Changing an antibody Fv against a DUF4440 domain-containing protein

The target, a DUF4440 domain-containing protein from Rhizobiaceae: MAEDFWKFEQSLWVEGTPAYEKLLHPNCIMVFPAPAGIMGAEAVLNGIDGAPRWLSVKLDEQSSLEANGETVILAYRAEGRRQGSPAYWAFCSSTYVRHAGEWRIIQHQQTPIA

The starting Fv, with heavy chain (HC) and light chain (LC) each numbered sequentially: VH: DVQLQESGPSLVKPSQTLSLTCSVTGDSVSSYLWSWIRKFPGNRLEYMGFVFKTGLSSYNPSLKSRISITRDTSKNQYYLDLNSVTTEDTATYYCANTRRDYWGQGTLVTVSA VL: DIVLTQSPATLSVTPGNSVSLSCRASQSVGINLHWYQQKSHESPRLLIKYISELESGIPSRFSGSGSGTDFTLSINSVETEDFGMYFCQQNMGQFITFGGGTKLEIK

In silico complex, binder last:
Amino acid sequence: MAEDFWKFEQSLWVEGTPAYEKLLHPNCIMVFPAPAGIMGAEAVLNGIDGAPRWLSVKLDEQSSLEANGETVILAYRAEGRRQGSPAYWAFCSSTYVRHAGEWRIIQHQQTPIA
Amino acid sequence: DVQLQESGPSLVKPSQTLSLTCSVTGDSVSSYLWSWIRKFPGNRLEYMGFVFKTGLSSYNPSLKSRISITRDTSKNQYYLDLNSVTTEDTATYYCANTRRDYWGQGTLVTVSA
Amino acid sequence: DIVLTQSPATLSVTPGNSVSLSCRASQSVGINLHWYQQKSHESPRLLIKYISELESGIPSRFSGSGSGTDFTLSINSVETEDFGMYFCQQNMGQFITFGGGTKLEIK
């Protein structure tokens, strides 16, 4: 039975810290637009603690690939909205791996759409 | 008002395993990532690794096969095991949560024959 | 591994004077550069996060600056309670590293 990785991805945007604590792989690498840049697990958790909450996100143009029975790659276009800011648009990728019977996010990247 | 306290032996012989306990008191439910950091003679700090509340761990590559960091959530404790120690492992060992800037008081462990 | 090189190793200063401490990274760390203070017989404490953000409760005489690989901690009008060790720390990569430290001591 396939997990609903799009629900996992949605939760990482809109739920913040609780979702990361459930899903984050300790050896993750994430790449955010400047100035945040490249982050490991500790930096990601620190950044999420202090970030404004996304009120909503739409995950459009969804594509997924099961690279093997233990790796799933997501690609999509995000439209994020926060209170008091213009909409944020980015092409994104995320990689999930199965580790000890659970799925964990090990990679994420955002490429802003100007 | 979270407090961290290290405990364990102050003297360990070469080739043995160094085992330390960090006891956490106060509201630790909000804290997720638990670290061990050591300070060598000469004041150099080394980040050793961490364990998530879920039990998943990540370690400094320089310590890779010698280190284990584990936890017991029912006791609100987490642990350091460092195998095959040498005199170069003599240091003050801190348990810490760097996300919240919580540090134990540190415990000096001397590795000596 | 990302190596952080701090200079000088020791800095002697008369209280009231201002100082700057250098931290150089072996590769860009983006904004993931932080400063810790450790006084004698104390545990480290966070002074500055993300290059320039003062941690709550830290006096405004402390400031941080820099970008990429070169970072500076500045202390305007050093006070006697400021003496001790100062470490930069990066958490960009998978593994956190600290600089070798700068000892700030009374001249």

None of these antibodies has been made or assayed, so every structure and binding effect is a computed prediction.

1. What happens if we make HC L56F and HC R99V together? The CDR-H2 leucine rests against target P26, H99 and R104, while the CDR-H3 arginine forms salt bridges with target E21 and D49 and touches L45 and N46. The calculation strongly disfavors this candidate and cannot place it reliably on the target. Losing a positive charge near acidic residues is a plausible cause, though the larger ring may contribute.

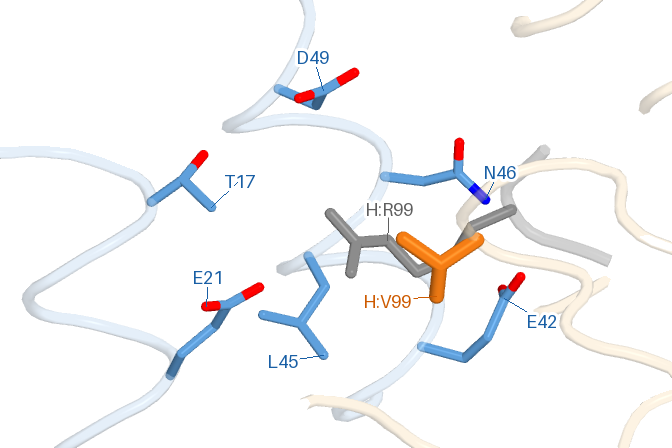
HC R99V near target E21, L45, N46 and D49, with the old side chain gray, the new one orange and target residues blue. Here and below, any dashes link polar atoms that lie close in one sampled model; only those that persist from model to model count as bonds in the text.

2. How about LC Q94N alone, shortening a CDR-L3 glutamine that hydrogen-bonds to the backbone of target N27 and touches I29? This is predicted to strengthen binding, and the candidate becomes the best design so far. Asparagine keeps the hydrogen bond and lies against N27 itself, suggesting that the shorter amide fits this target loop more snugly.

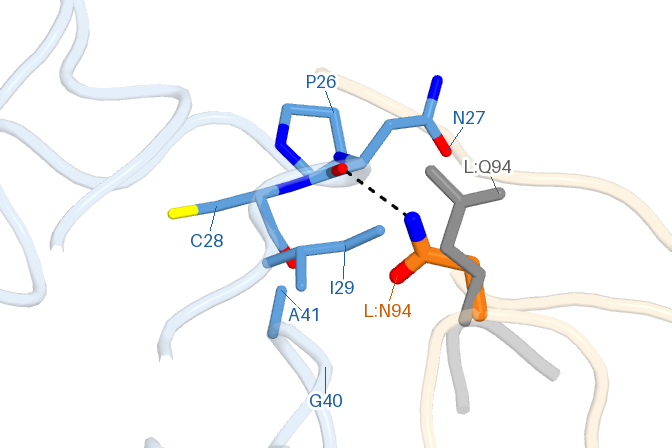
LC Q94N beside target N27, C28 and I29.

3. What if LC N94L replaces that asparagine, bonded to the target N27 backbone, with a nonpolar residue of similar size? Predicted affinity is far lower, so asparagine stays. No dependable bound structure emerges, but leucine's side chain cannot hydrogen-bond, which suggests that polarity matters here.

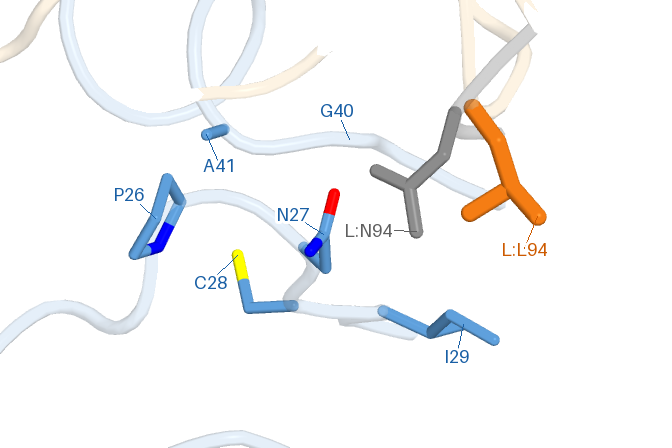
LC N94L beside target P26, N27 and I29.

4. How does HC L56V fare alongside LC G93R? The leucine meets target P26, H99 and R104, and the CDR-L3 glycine only grazes target I38, M39 and G40. The pair is predicted to bind far worse than the best design so far, and its placement is uncertain. Valine may lack the reach, or arginine may crowd a loop that relies on glycine's flexibility.

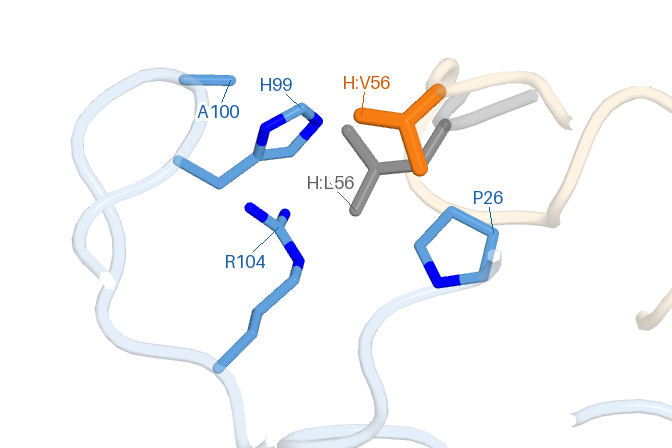
HC L56V facing target P26, H99 and R104.

5. What should we expect from HC L33I, T54D and L56R? In CDR-H1, HC L33 contacts target E42 and L45; in CDR-H2, HC T54 brushes target E21 and HC L56 meets target P26, H99 and R104. The combination is predicted to be highly deleterious and gives no trustworthy complex. Charge repulsion is a reasonable guess, with aspartate introduced near target E21 and arginine near target R104.

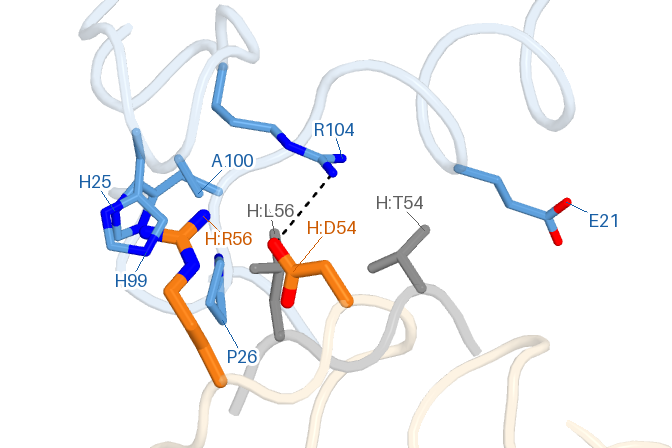
HC L56R and T54D with target E21, P26, H99 and R104.

6. And if we combine HC Y32T, S57K and S58I? The CDR-H1 tyrosine bonds to the target E21 backbone and contacts E21 and L45. In CDR-H2, HC S57 skims target P26, while HC S58 touches P26 and hydrogen-bonds to target N27. Binding is predicted to weaken greatly, with no clear docking arrangement. The lost ring or hydrogen bonds could be responsible, but the changes cannot be separated.

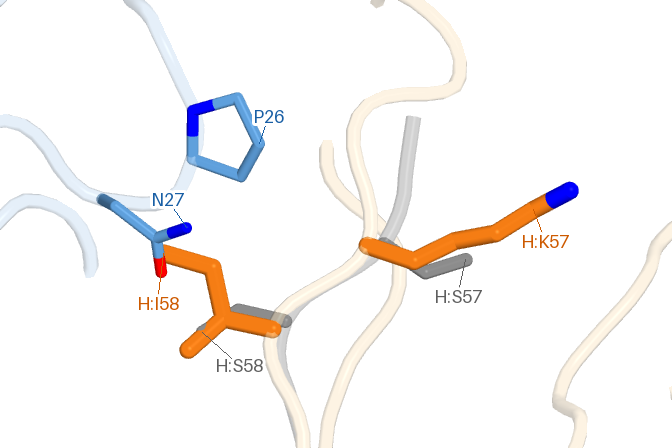
HC S58I and S57K, overlaid on the earlier design's pose, near target P26 and N27.

7. What does the larger ring of HC Y32W do, where tyrosine touches target E21 and L45 and bonds to the E21 backbone? It is disfavored by the calculation, and tyrosine stays. Tryptophan lies against target T17 and L45 but gives up the E21 interactions, a loss its extra surface apparently does not repay.

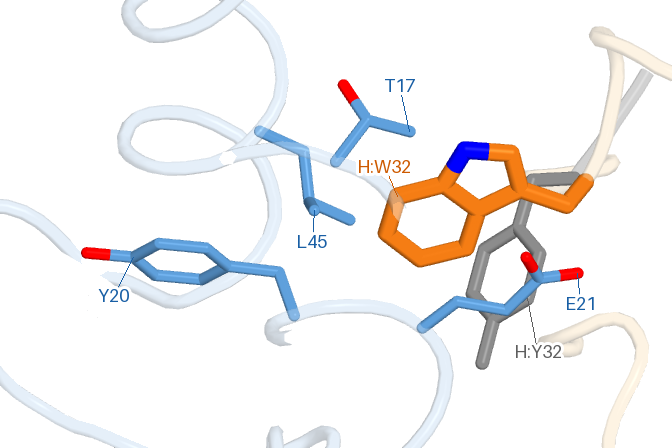
HC Y32W among target T17, Y20, E21 and L45.

8. Where do HC R100K, LC I31F and LC N91R take us? The CDR-H3 arginine pairs with target D49, the CDR-L1 isoleucine touches target P35 and A36, and the CDR-L3 asparagine hydrogen-bonds to target E42. Predicted affinity is much lower, and the binding geometry is unresolved. Although arginine complements E42 in charge, it may be too long for the asparagine's place; either other change could also hurt.

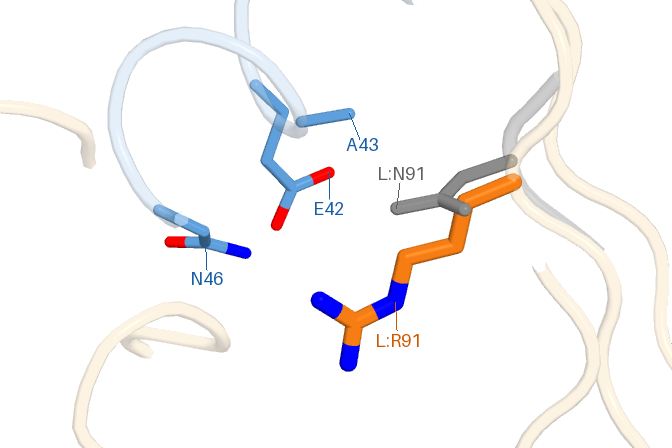
LC N91R near target E42, A43 and N46.

9. What about LC N91R in different company, with HC Y32S and HC L56W? The asparagine bonds to target E42, the tyrosine engages target E21 and L45, and the leucine meets target P26, H99 and R104. This candidate is strongly disfavored by the calculation, leaving no reliable contacts to inspect. Removing bulk at one site while adding it at others may spoil the fit.

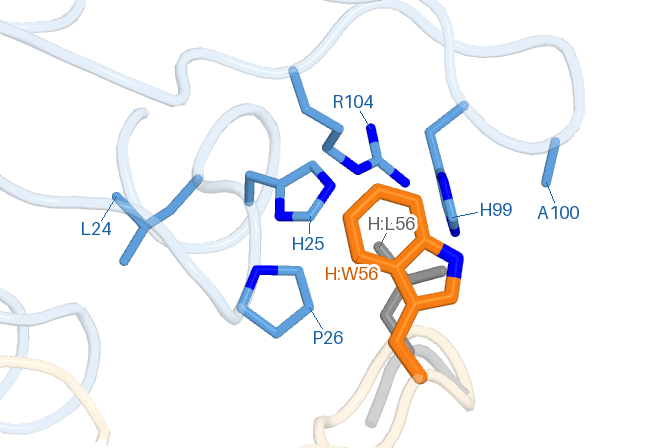
HC L56W with target H25, P26, H99 and R104.

10. How does the target respond to HC F52Y with HC R99L? The CDR-H2 phenylalanine nestles against target L24, H25, P26 and L45. The arginine pairs with target E21 and D49, touches L45 and N46, and bonds to the L45 backbone. The candidate is predicted to bind far worse, with no settled orientation. Leucine cannot replace the arginine's polar interactions, and the added hydroxyl may suit a largely nonpolar patch poorly.

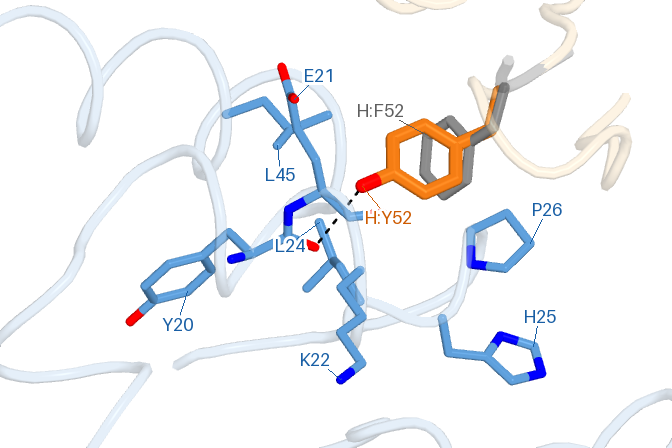
HC F52Y among target L24, H25, P26 and L45.

11. What if HC L56D alone puts an acid where leucine contacts target P26, H99 and R104? The change is predicted to weaken binding and is dropped. Aspartate still touches P26 and H99, hydrogen-bonds to H99 and forms a salt bridge with R104, while HC K53 gains one with target E21. However, HC Y32 loses its bond to the E21 backbone and HC R100 its bridge to target D49. Those losses, or the cost of stripping water from a charge, may outweigh the gains.

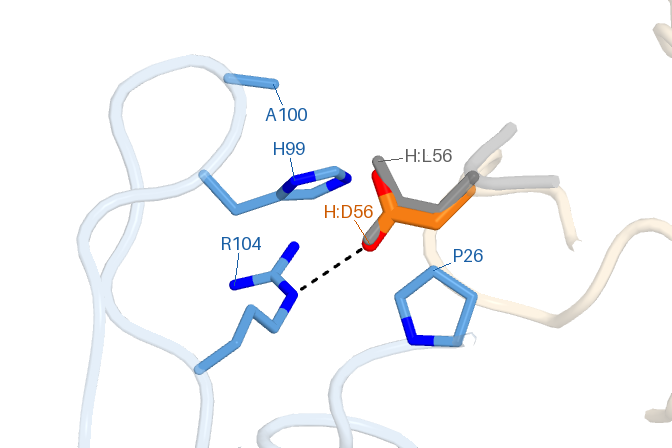
HC L56D facing target P26, H99 and R104.

12. What follows from HC F52W plus LC N32L? The phenylalanine contacts target L24, H25, P26 and L45, and the CDR-L1 asparagine bonds to the target I38 backbone. Together they are predicted to be strongly deleterious. Tryptophan keeps L24 and L45 but trades H25 and P26 for target Y20 and E21; leucine touches target M39 and A43 without the backbone bond. HC K53 gains a bridge to E21 and HC R99 leans on target D49, but HC Y32 loses its hold on E21 and L45, perhaps displaced by the bigger ring.

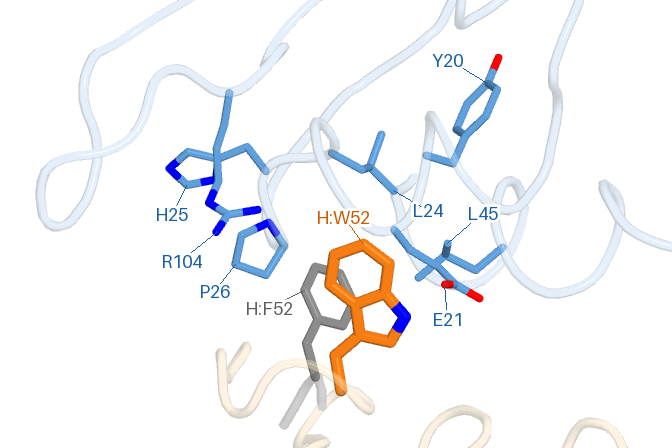
HC F52W among target Y20, E21, L24, P26 and L45.

13. How do HC L56I, LC Y50F and LC N94S add up? The leucine meets target P26, H99 and R104, the CDR-L2 tyrosine lightly brushes target M39, A43 and G47, and the asparagine bonds to the target N27 backbone. Predicted affinity falls sharply, and no credible complex is found. Serine may be too short for that bond, and isoleucine's branching may fit poorly, but neither idea is tested separately.

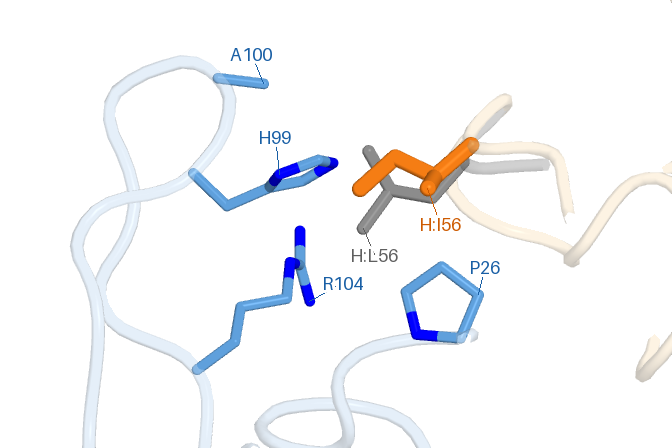
HC L56I beside target P26, H99 and R104.

14. What comes of HC Y32F with HC K53R? The tyrosine touches target E21 and L45 and bonds to the E21 backbone; the CDR-H2 lysine has no lasting target contact. The calculation favors the pair, which joins LC Q94N in the best design so far. Phenylalanine keeps the ring contacts without the hydrogen bond, arginine makes no persistent contact, and LC N94 picks up target I29. These contacts do not readily explain the gain.

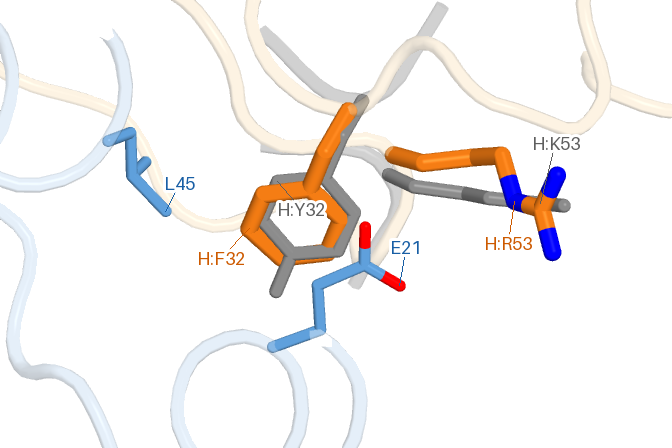
HC Y32F and K53R with target E21 and L45.

15. With HC R53 in place, what if HC F32Y returns the hydroxyl to the ring lying against target E21 and L45? This is predicted to bind far worse, so phenylalanine stays. The tyrosine makes a backbone hydrogen bond with E21 but loses the ring contacts, while HC R53 now touches E21 and forms a salt bridge with it. In this setting, a well-seated ring seems worth more than those polar gains.

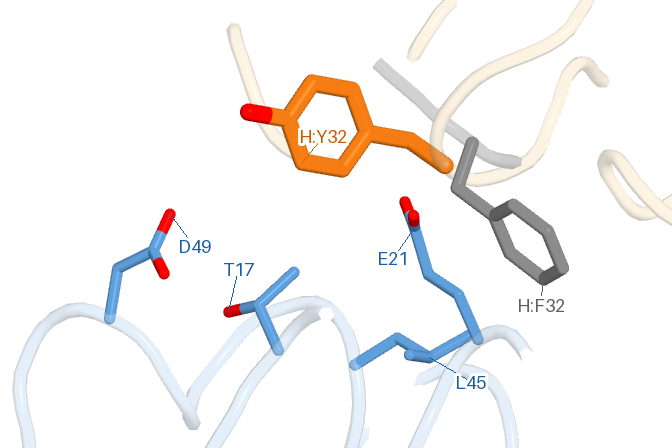
HC F32Y near target T17, E21, L45 and D49.

16. And if HC F32Y arrives with HC V29S and LC N32W? The phenylalanine contacts target E21 and L45, the CDR-H1 valine has no consistent target contact, and the asparagine bonds to the target I38 backbone. The set is predicted to be beneficial, and all three changes enter the best design so far. Tryptophan bonds to the backbones of target A36 and I38 and lies against A36, M39 and A43. Tyrosine now touches target T17, E21, L45 and D49, hydrogen-bonding to D49. HC R53 bridges to E21 and HC F50 reaches target E42, though HC R99 loses its L45 backbone bond and LC I31 its A36 contact. Tryptophan's blend of bonding and surface, and the reseated tyrosine, are plausible contributors, but no single change can take the credit.

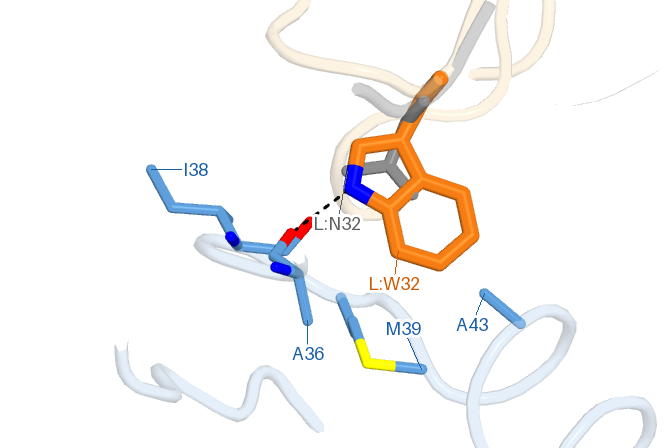
LC N32W against target A36, I38, M39 and A43.

17. What does HC S57R do, at a serine that only skims target P26? It is predicted to weaken binding greatly and is not kept. Arginine likewise makes only glancing contact, while HC T98 in CDR-H3 loses its hydrogen bonds to target E42 and N46. The harm may therefore be indirect, through a shift in how the antibody sits.

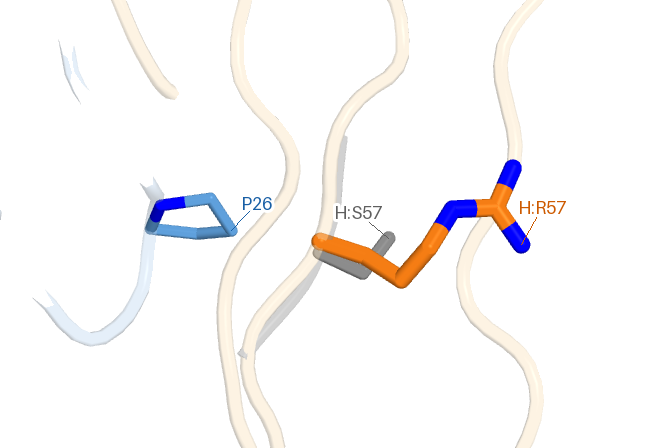
HC S57R next to target P26.

The best design overall is candidate 16, which carries HC V29S, HC K53R, LC N32W and LC Q94N and is predicted to bind far better than the start, with a confidently modelled interface. Its sequence: VH: DVQLQESGPSLVKPSQTLSLTCSVTGDSSSSYLWSWIRKFPGNRLEYMGFVFRTGLSSYNPSLKSRISITRDTSKNQYYLDLNSVTTEDTATYYCANTRRDYWGQGTLVTVSA VL: DIVLTQSPATLSVTPGNSVSLSCRASQSVGIWLHWYQQKSHESPRLLIKYISELESGIPSRFSGSGSGTDFTLSINSVETEDFGMYFCQQNMGNFITFGGGTKLEIK

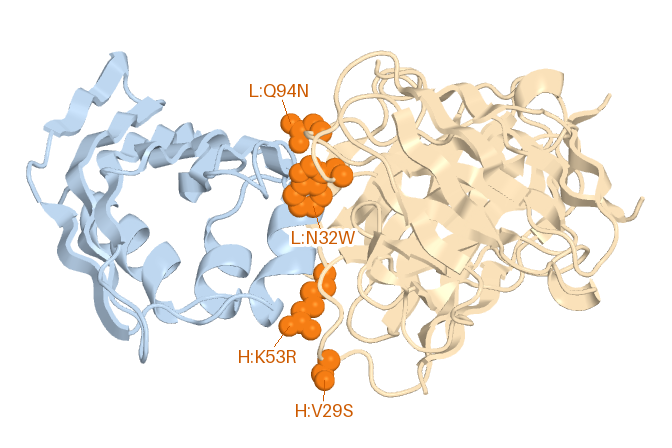
The whole final complex, with the target pale blue, the binder pale orange and side chains that differ from the start as orange spheres.

So what does this target want? Around target P26, the predictions favor nonpolar side chains at HC F50, F52 and L56, bordered by small polar ones, HC S58 and LC N94, that hydrogen-bond to target N27. At LC 94, asparagine is preferred to glutamine and strongly preferred to leucine. The target's acidic helical residues are met by positive charges and hydrogen-bond donors: HC R53 for E21, HC R99 for D49, and HC T98 and LC N91 for E42.

At HC 32, the predictions favor a ring seated against target E21 and L45, with phenylalanine or tyrosine preferred according to the other changes present. The favored combination also has tryptophan at LC 32, retaining the bond to the target I38 backbone while covering A36, M39 and A43.

The predictions argue against tryptophan at HC 32, aspartate at HC 56 and arginine at HC 57. Every candidate replacing HC F52, HC L56, HC R99 or LC N91 is also disfavored, though mostly in combinations that leave the cause open. A new salt bridge is no assurance of higher predicted affinity when established contacts are lost along with it.